The target was a DUF1643 domain-containing protein from unclassified Gammaproteobacteria.

Target sequence: MEYQTQKARFSRCRKFRYTLERSWKTGNGTVLFVGLNPSTADHHEDDPTIRRCVRFARDWGFNKLIVANLFAYRATYPEELLNAQEPVGSQNDIWIQRSYRSAQLAVACWGNHGSHIDRSTHIRQQLPRLHYLKMNHSGQPAHPLFLRATATPLLWH

Starting binder: MTKKQKKKVKKAKKQAKKRLKKIKKQRKKNTGPNAKAIYEEAVDKVVVILAYRIDKALGGKLDDPEPLLDFIDSVLNE

Predicted structure:
């Protein structure tokens, strides 16, 4: 995938990643996806989750993707995230709000661990027009890798 | 795909299939109020693990997860 821009915003200590951005030539407007947390794997290249989000964004006609997370703490495994002290990151809510204001569509896809520290409830209260693609039986929005390319955003009432 | 990549993908699918069959058997035993959520989460973990293993085998070039989802569905519907 050839991008026009590739950006990421980290904390000074680099234990947190607040946003990841990708843009390309075709389409118009920005979509925000809000996941659970960033991985510690090589984040300079897209992983399967980011590529899936890019595919949704392109299919829906957008030219820019922002990925933010309930927790900015970089971890590969959920156990690391659940055991971390202060996993949200001090600037994370600020970056989520900035990203939300710049996006024409915001989609939650953080999975069942979104209930950790009531983060899903807190972010839902802050983002009044948050969408999802599929709701898990837990009441949390599904991860994008589980979903077919035909999935469409639904407003989370 | 190279011959080496094909072997790695086949191995990952075989291991995912084994896990999915165990999950199906456990589904029959689990009758509590959270049974659907537990089953759903177990399947979701297999999907994520398989996607990342295939991506790694392909040198970070897995673009389309739809065939992976087709494979998962075929095993669950056997």
């Amino acid at each position: 995938m050839e991008y026009q821009t590739q950006k990421a915003r980290f904390s000074r200590c680099r234990k947190f990643r607040y946003t990841l951005e990708r843009s390309w030539k075709t389409g118009n407007g920005t979509v925000l996806f809000v996941g659970l947390n960033p991985s510690t794997a090589d984040h300079h290249e897209d992983d399967p989750t980011i590529r899936r989000c890019v595919r949704f964004a392109r299919d829906w006609g957008f030219n820019k993707l922002i990925v933010a997370n309930l927790f900015a703490y970089r971890a590969t495994y959920p156990e690391e995230l659940l055991n971390a002290q202060e996993p949200v990151g001090s600037q994370n809510d600020i970056w989520i709000q900035r990203s939300y204001r710049s996006a024409q569509l915001a989609v939650a896809c953080w999975g069942n661990h979104g209930s950790h520290i009531d983060r899903s409830t807190h972010i839902r209260q802050q983002l009044p027009r948050l969408h999802y693609l599929k709701m898990n039986h837990s009441g949390q929005p599904a991860h994008p890798l589980f979903l077919r390319a035909t999935a469409t955003p639904l407003l989370w009432h | 795909m190279t011959k080496k990549q094909k072997k790695k993908v086949k191995k990952a699918k075989k291991q995912a299939k084994k896990r999915l069959k165990k999950i199906k058997k456990q589904r029959k035993k689990n009758t509590g109020p959270n049974a659907k959520a537990i089953y759903e989460e177990a399947v979701d973990k297999v999907v994520v693990i398989l996607a990342y293993r295939i991506d790694k085998a392909l040198g970070g070039k897995l673009d389309d997860p739809e065939p992976l989802l087709d494979f998962i569905d075929s095993v669950l519907n056997e």

Every structure and binding change described here was predicted by computation, and none was measured.

The first design carried L62I, in the binder's loop between helices 2 and 3, and was disfavored by the calculation. Isoleucine kept the backbone hydrogen bond to target R51, but binder E66 lost its salt bridge to target R52. Branching near the backbone may have disturbed the loop, outweighing new contacts with target L145 and L147.

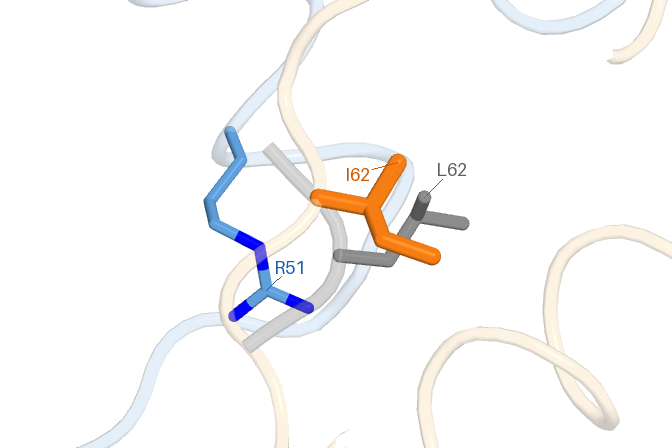
L62I beside target R51, with the old side chain gray, the new one orange and target residues blue. Dashes in these pictures mark polar contacts in a single prediction; some don't hold up in repeat predictions, and the text doesn't count them.

D44H, in helix 2, improved predicted binding and became the baseline. Both side chains rested against target F146, and binder E40 lost its salt bridge to target K134. Histidine's ring may have suited the aromatic neighbor better than a short carboxylate, although no new contact accounted for the gain.

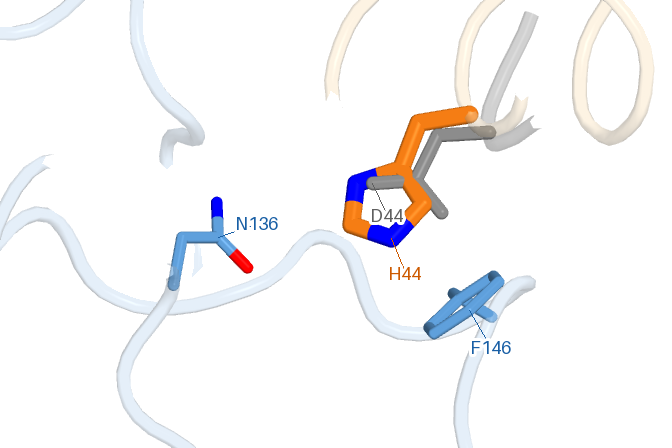
D44H with target N136 and F146.

The helix 2 pair E40L and E41F was strongly disfavored, and the binder could no longer be placed reliably. E40 had lain against target N136 and hydrogen-bonded to target H137, while E41 had bonded to target N112. Hydrophobic side chains could not supply those bonds, but neither mutation could be blamed individually.

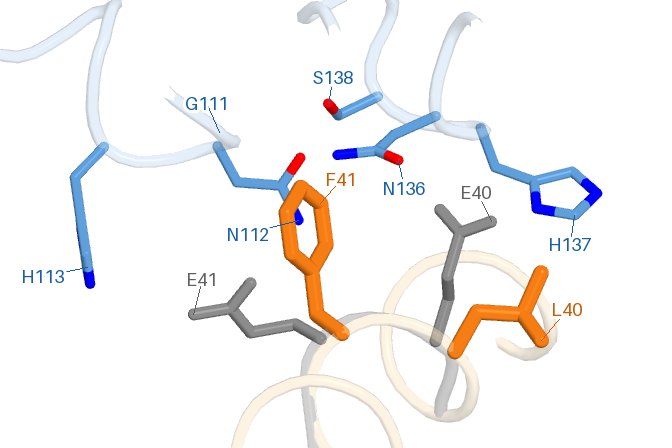
E40L and E41F laid onto the earlier pose, near target N112, N136 and H137.

With D63Q in the loop, predicted binding was essentially unchanged, and the baseline stayed. Aspartate had formed a salt bridge with target R51, whereas glutamine only grazed it, so that charge pair appeared dispensable.

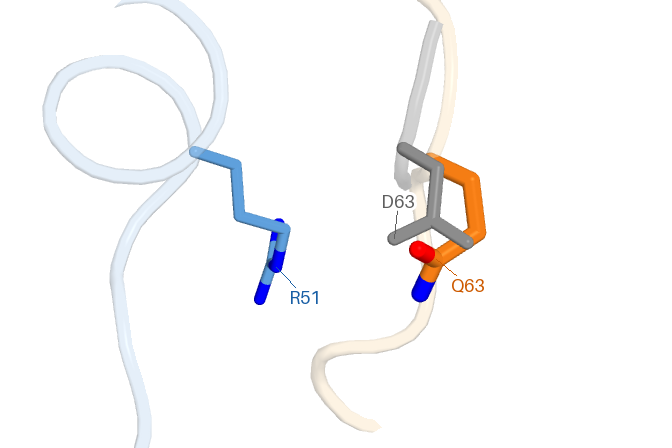
D63Q beside target R51.

D55E, in helix 2, sharply reduced predicted binding. Aspartate had sat against target P48 and paired with target R51, but glutamate left the model without a dependable arrangement of the two proteins. Since the charge was preserved, one extra methylene was probably more than this site could accommodate.

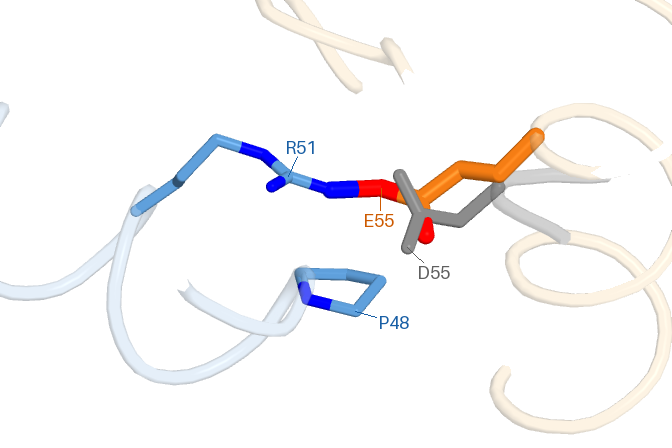
D55E with target P48 and R51.

The calculation heavily disfavored E41W with V47A, both in helix 2. They replaced a hydrogen-bonding partner of target N112 with a bulky ring and shortened a side chain touching target F146. No trustworthy complex emerged, and either change could have been responsible.

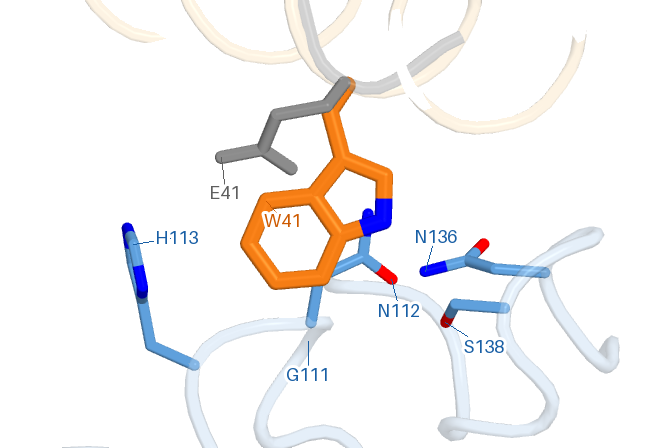
E41W laid onto the earlier pose, near target N112 and H113.

Predicted binding was greatly reduced by L62W. The backbone bond to target R51 disappeared, tryptophan found no consistent partner, and the binder shifted, losing a hydrogen bond from its E40 to target H137. Along with L62I, this suggested that leucine's shape helped position the loop, even though its target contact ran through the backbone.

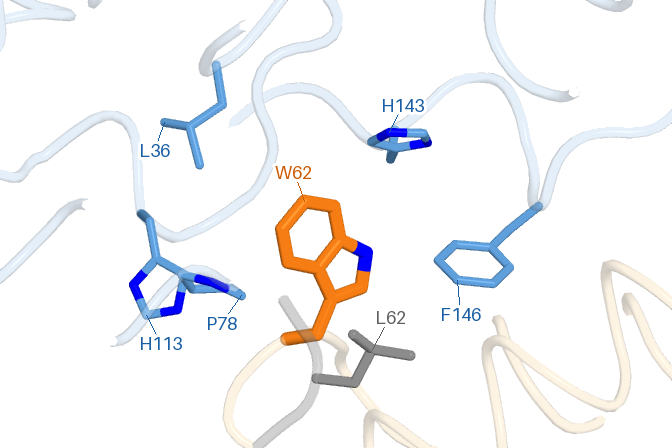
L62W with the old binder laid onto the new pose, showing target residues including H113, H143 and F146.

Combining V47D in helix 2 with D73H in helix 3 was strongly disfavored. Position 47 still met target F146, but now put a charge against the nonpolar ring. Histidine at 73 only brushed target R148, where aspartate had made a salt bridge. Both changes were plausible costs, and their shares were unknown.

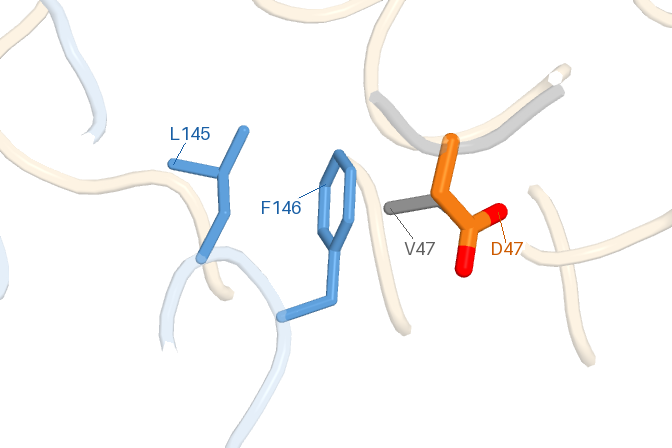
V47D with target L145 and F146.

In the loop, G60W reduced predicted binding. Glycine's backbone had hydrogen-bonded to target R51, which tryptophan scarcely reached, and binder E40 again lost a bond to target H137. Glycine permits backbone angles that other residues resist, and the loop may have needed them.

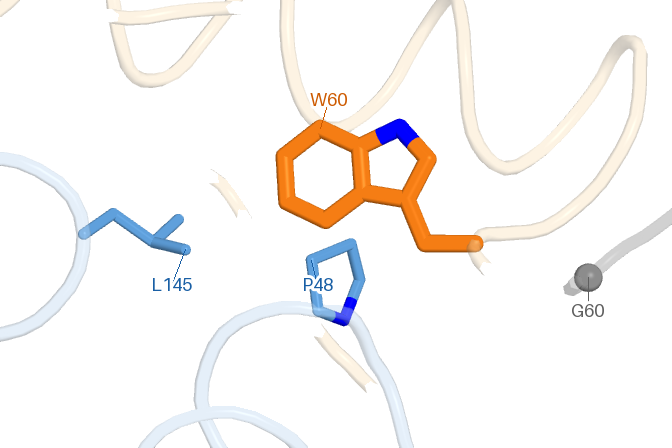
G60W with the old binder laid onto the new pose, showing target P48 and L145.

L69I, in helix 3, brought a large reduction in predicted binding. Isoleucine kept leucine's contacts with target F146 and R148 and added target L147. However, binder E41 lost its bond to target N112, and binder E66 its salt bridge to target R52. The different branching may have altered how the helices sat, so touching more residues locally did not mean fitting better.

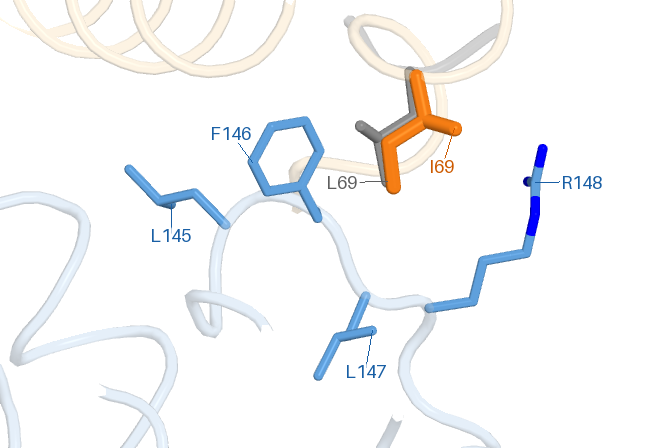
L69I among target L145, F146, L147 and R148.

The calculation was about neutral toward E41N, which was not kept. Asparagine hydrogen-bonded to target N112 as glutamate had, suggesting that this helix 2 position did not need a charge.

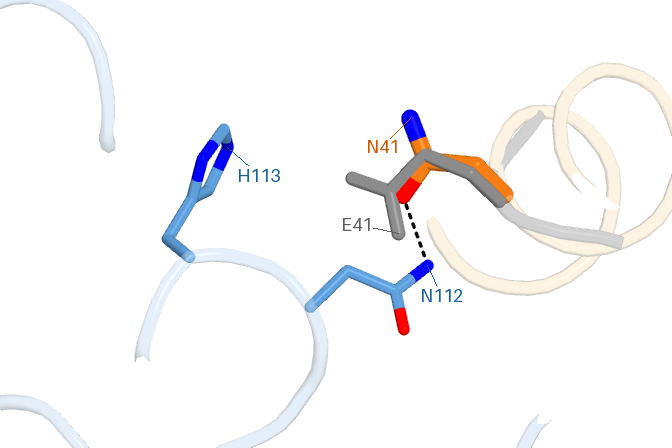
E41N with target N112 and H113.

For E66Q in helix 3, predicted binding was much reduced. Glutamate had formed salt bridges with target R52 and R148 and a hydrogen bond to the backbone of target A149. Glutamine merely leaned on R148. Because the two side chains are nearly the same size, the missing negative charge was the likely cause.

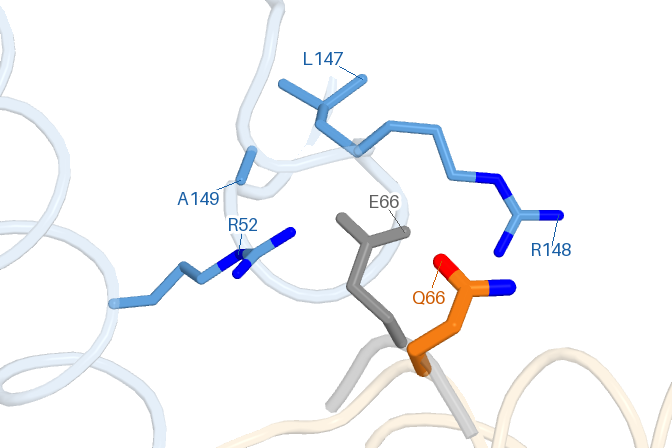
E66Q with target R52, R148 and A149.

H44E was favored by the calculation and became the new baseline. Histidine had touched only target F146. Glutamate kept that contact, lay against target H143, and hydrogen-bonded to its backbone and to target N136. Binder E40 regained its salt bridge to target K134 and joined binder V43 against F146, although binder E41 lost its bond to target N112. The original aspartate had the same charge, so glutamate's advantage probably lay in its reach.

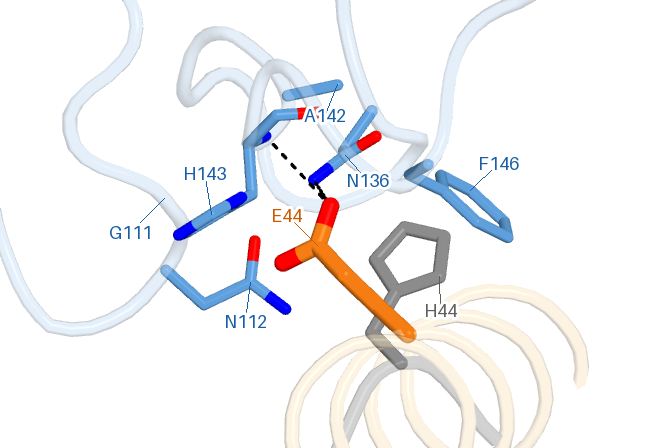
H44E with target N136, H143 and F146.

D63T left predicted binding about where it was and was not adopted. In this baseline the loop aspartate only skimmed target R51, and threonine made no lasting contact. As with D63Q, little seemed to depend on this side chain.

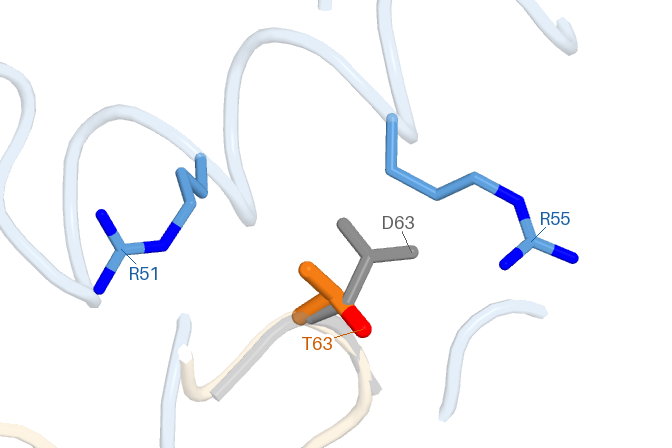
D63T near target R51 and R55.

Introducing E40P and E41P together cut predicted binding drastically, leaving the binder's placement uncertain. The mutations removed glutamates that had engaged target K134, N136, H137 and F146 from position 40, and target N112 from 41. Proline also lacks the backbone hydrogen that a helix uses for bonding, so the adjacent pair may have distorted helix 2.

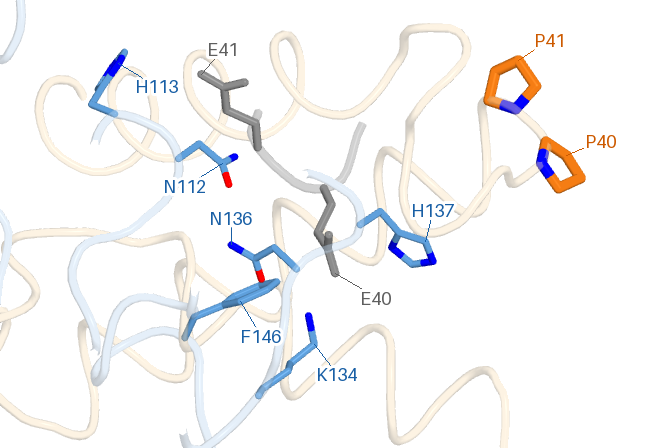
E40P and E41P laid onto the earlier pose, near target N112, K134, N136 and H137.

P65V with E66D, early in helix 3, improved predicted binding, and both entered the baseline. Valine touched target R52 and L145 as proline had. Aspartate kept the links to target R52 and A149, but traded the salt bridge with target R148 for a hydrogen bond through its own backbone. Binder D64 gained a salt bridge to R52, and binder L69 reached target L147, while binder A51 left L145. The helix end may have settled more favorably, though neither mutation was tested alone.

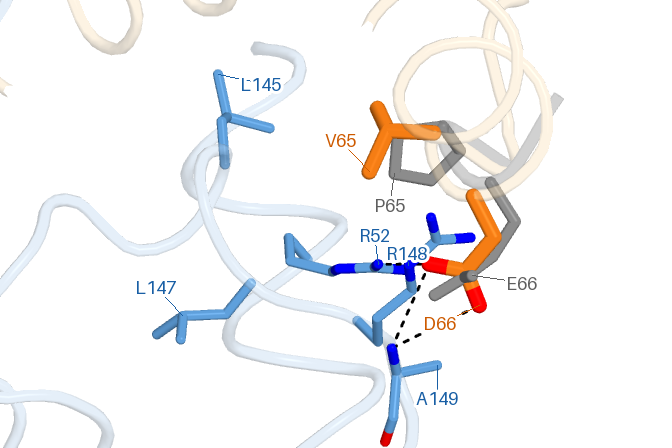
P65V and E66D with target R52, L145, R148 and A149.

Two tyrosines, V47Y and V65Y, were strongly disfavored. Y47 stayed against target F146 and added contact with target L145, including a hydrogen bond to its backbone, while Y65 additionally reached target P48. Yet binder D64 lost its salt bridge to target R52, and binder E40 left F146. One or both rings may have been too large, displacing useful neighbors.

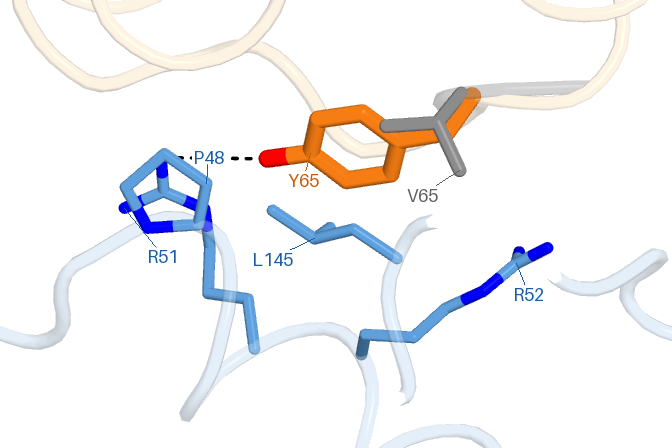
V65Y with target P48, R51, R52 and L145.

Reversing a charge with D66K reduced predicted binding. Lysine lost aspartate's bonds to target R52, R148 and A149, keeping only a glancing contact with R148. Binder D64, V65 and L69 also lost contacts. A positive side chain was presumably unwelcome between two arginines, consistent with the need for an acid suggested by E66Q.

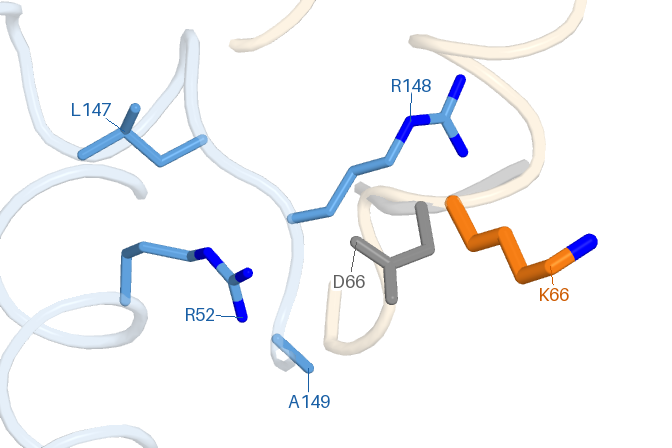
D66K with target R52, R148 and A149.

E44D with D66E, which restored two starting residues, was disfavored by the calculation. Aspartate at 44 touched only target F146, giving up the bonds to target N136 and H143. Glutamate at 66 recovered its salt bridge to target R148 but lost its backbone bond to that residue. The result fitted the earlier preference for reach at 44, without separating the two effects.

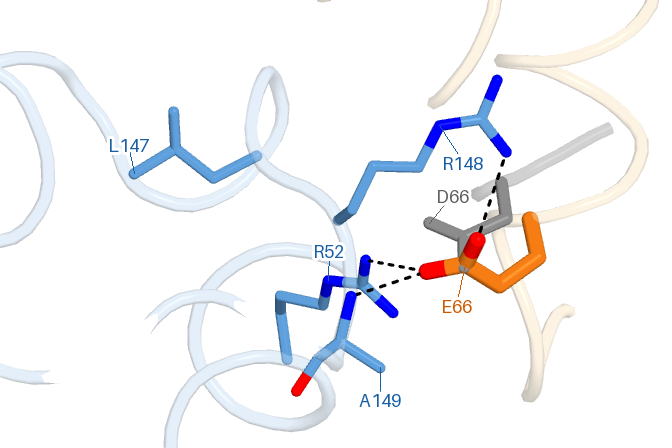
D66E with target R52, R148 and A149.

The best design overall therefore differed from the start by D44E, P65V and E66D. Its predicted binding was greatly improved, and its interface was modelled with confidence.

Final binder: MTKKQKKKVKKAKKQAKKRLKKIKKQRKKNTGPNAKAIYEEAVEKVVVILAYRIDKALGGKLDDVDPLLDFIDSVLNE

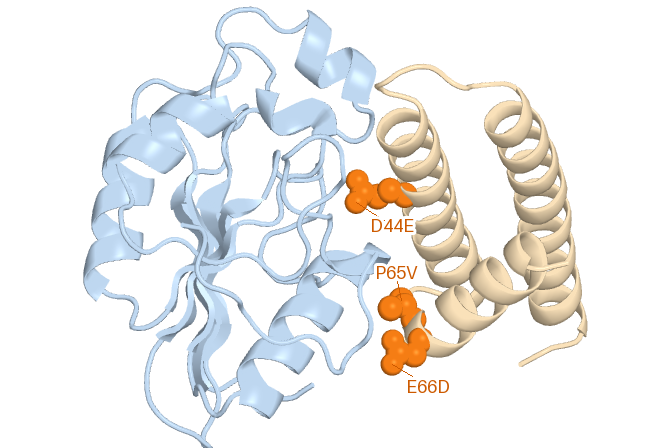
The final complex, with the target pale blue, the binder pale orange and side chains that differ from the start as orange spheres.

For this target, the predictions favored acidic side chains of the right length around a nonpolar center. On binder helix 2, that meant a glutamate at 44 reaching target N136 and H143, and a short aspartate at 55 beside target P48 and R51. Binder E40 engaged target K134 and H137, though it was never changed alone. On helix 3, position 66 called for an acid facing target R52 and R148, with aspartate alongside V65 the best combination tried. Binder D64, D70 and D73 supplied further salt bridges to those arginines.

The favored center placed binder V43, V47, V48, V65 and L69 around target L145 and F146, with leucine clearly preferred to isoleucine at 69. Binder Y52, never varied, hydrogen-bonded to target D47 and T49. In the binder's loop, the predictions favored keeping G60 and L62, whose backbones held target R51, while position 63 tolerated small or midsized polar residues and 41 accepted asparagine. They weighed against a neutral or positive residue at 66, lengthening D55, and tryptophan at 60 or 62, as well as the combinations that put hydrophobic residues or prolines at 40 and 41, or tyrosines at 47 and 65.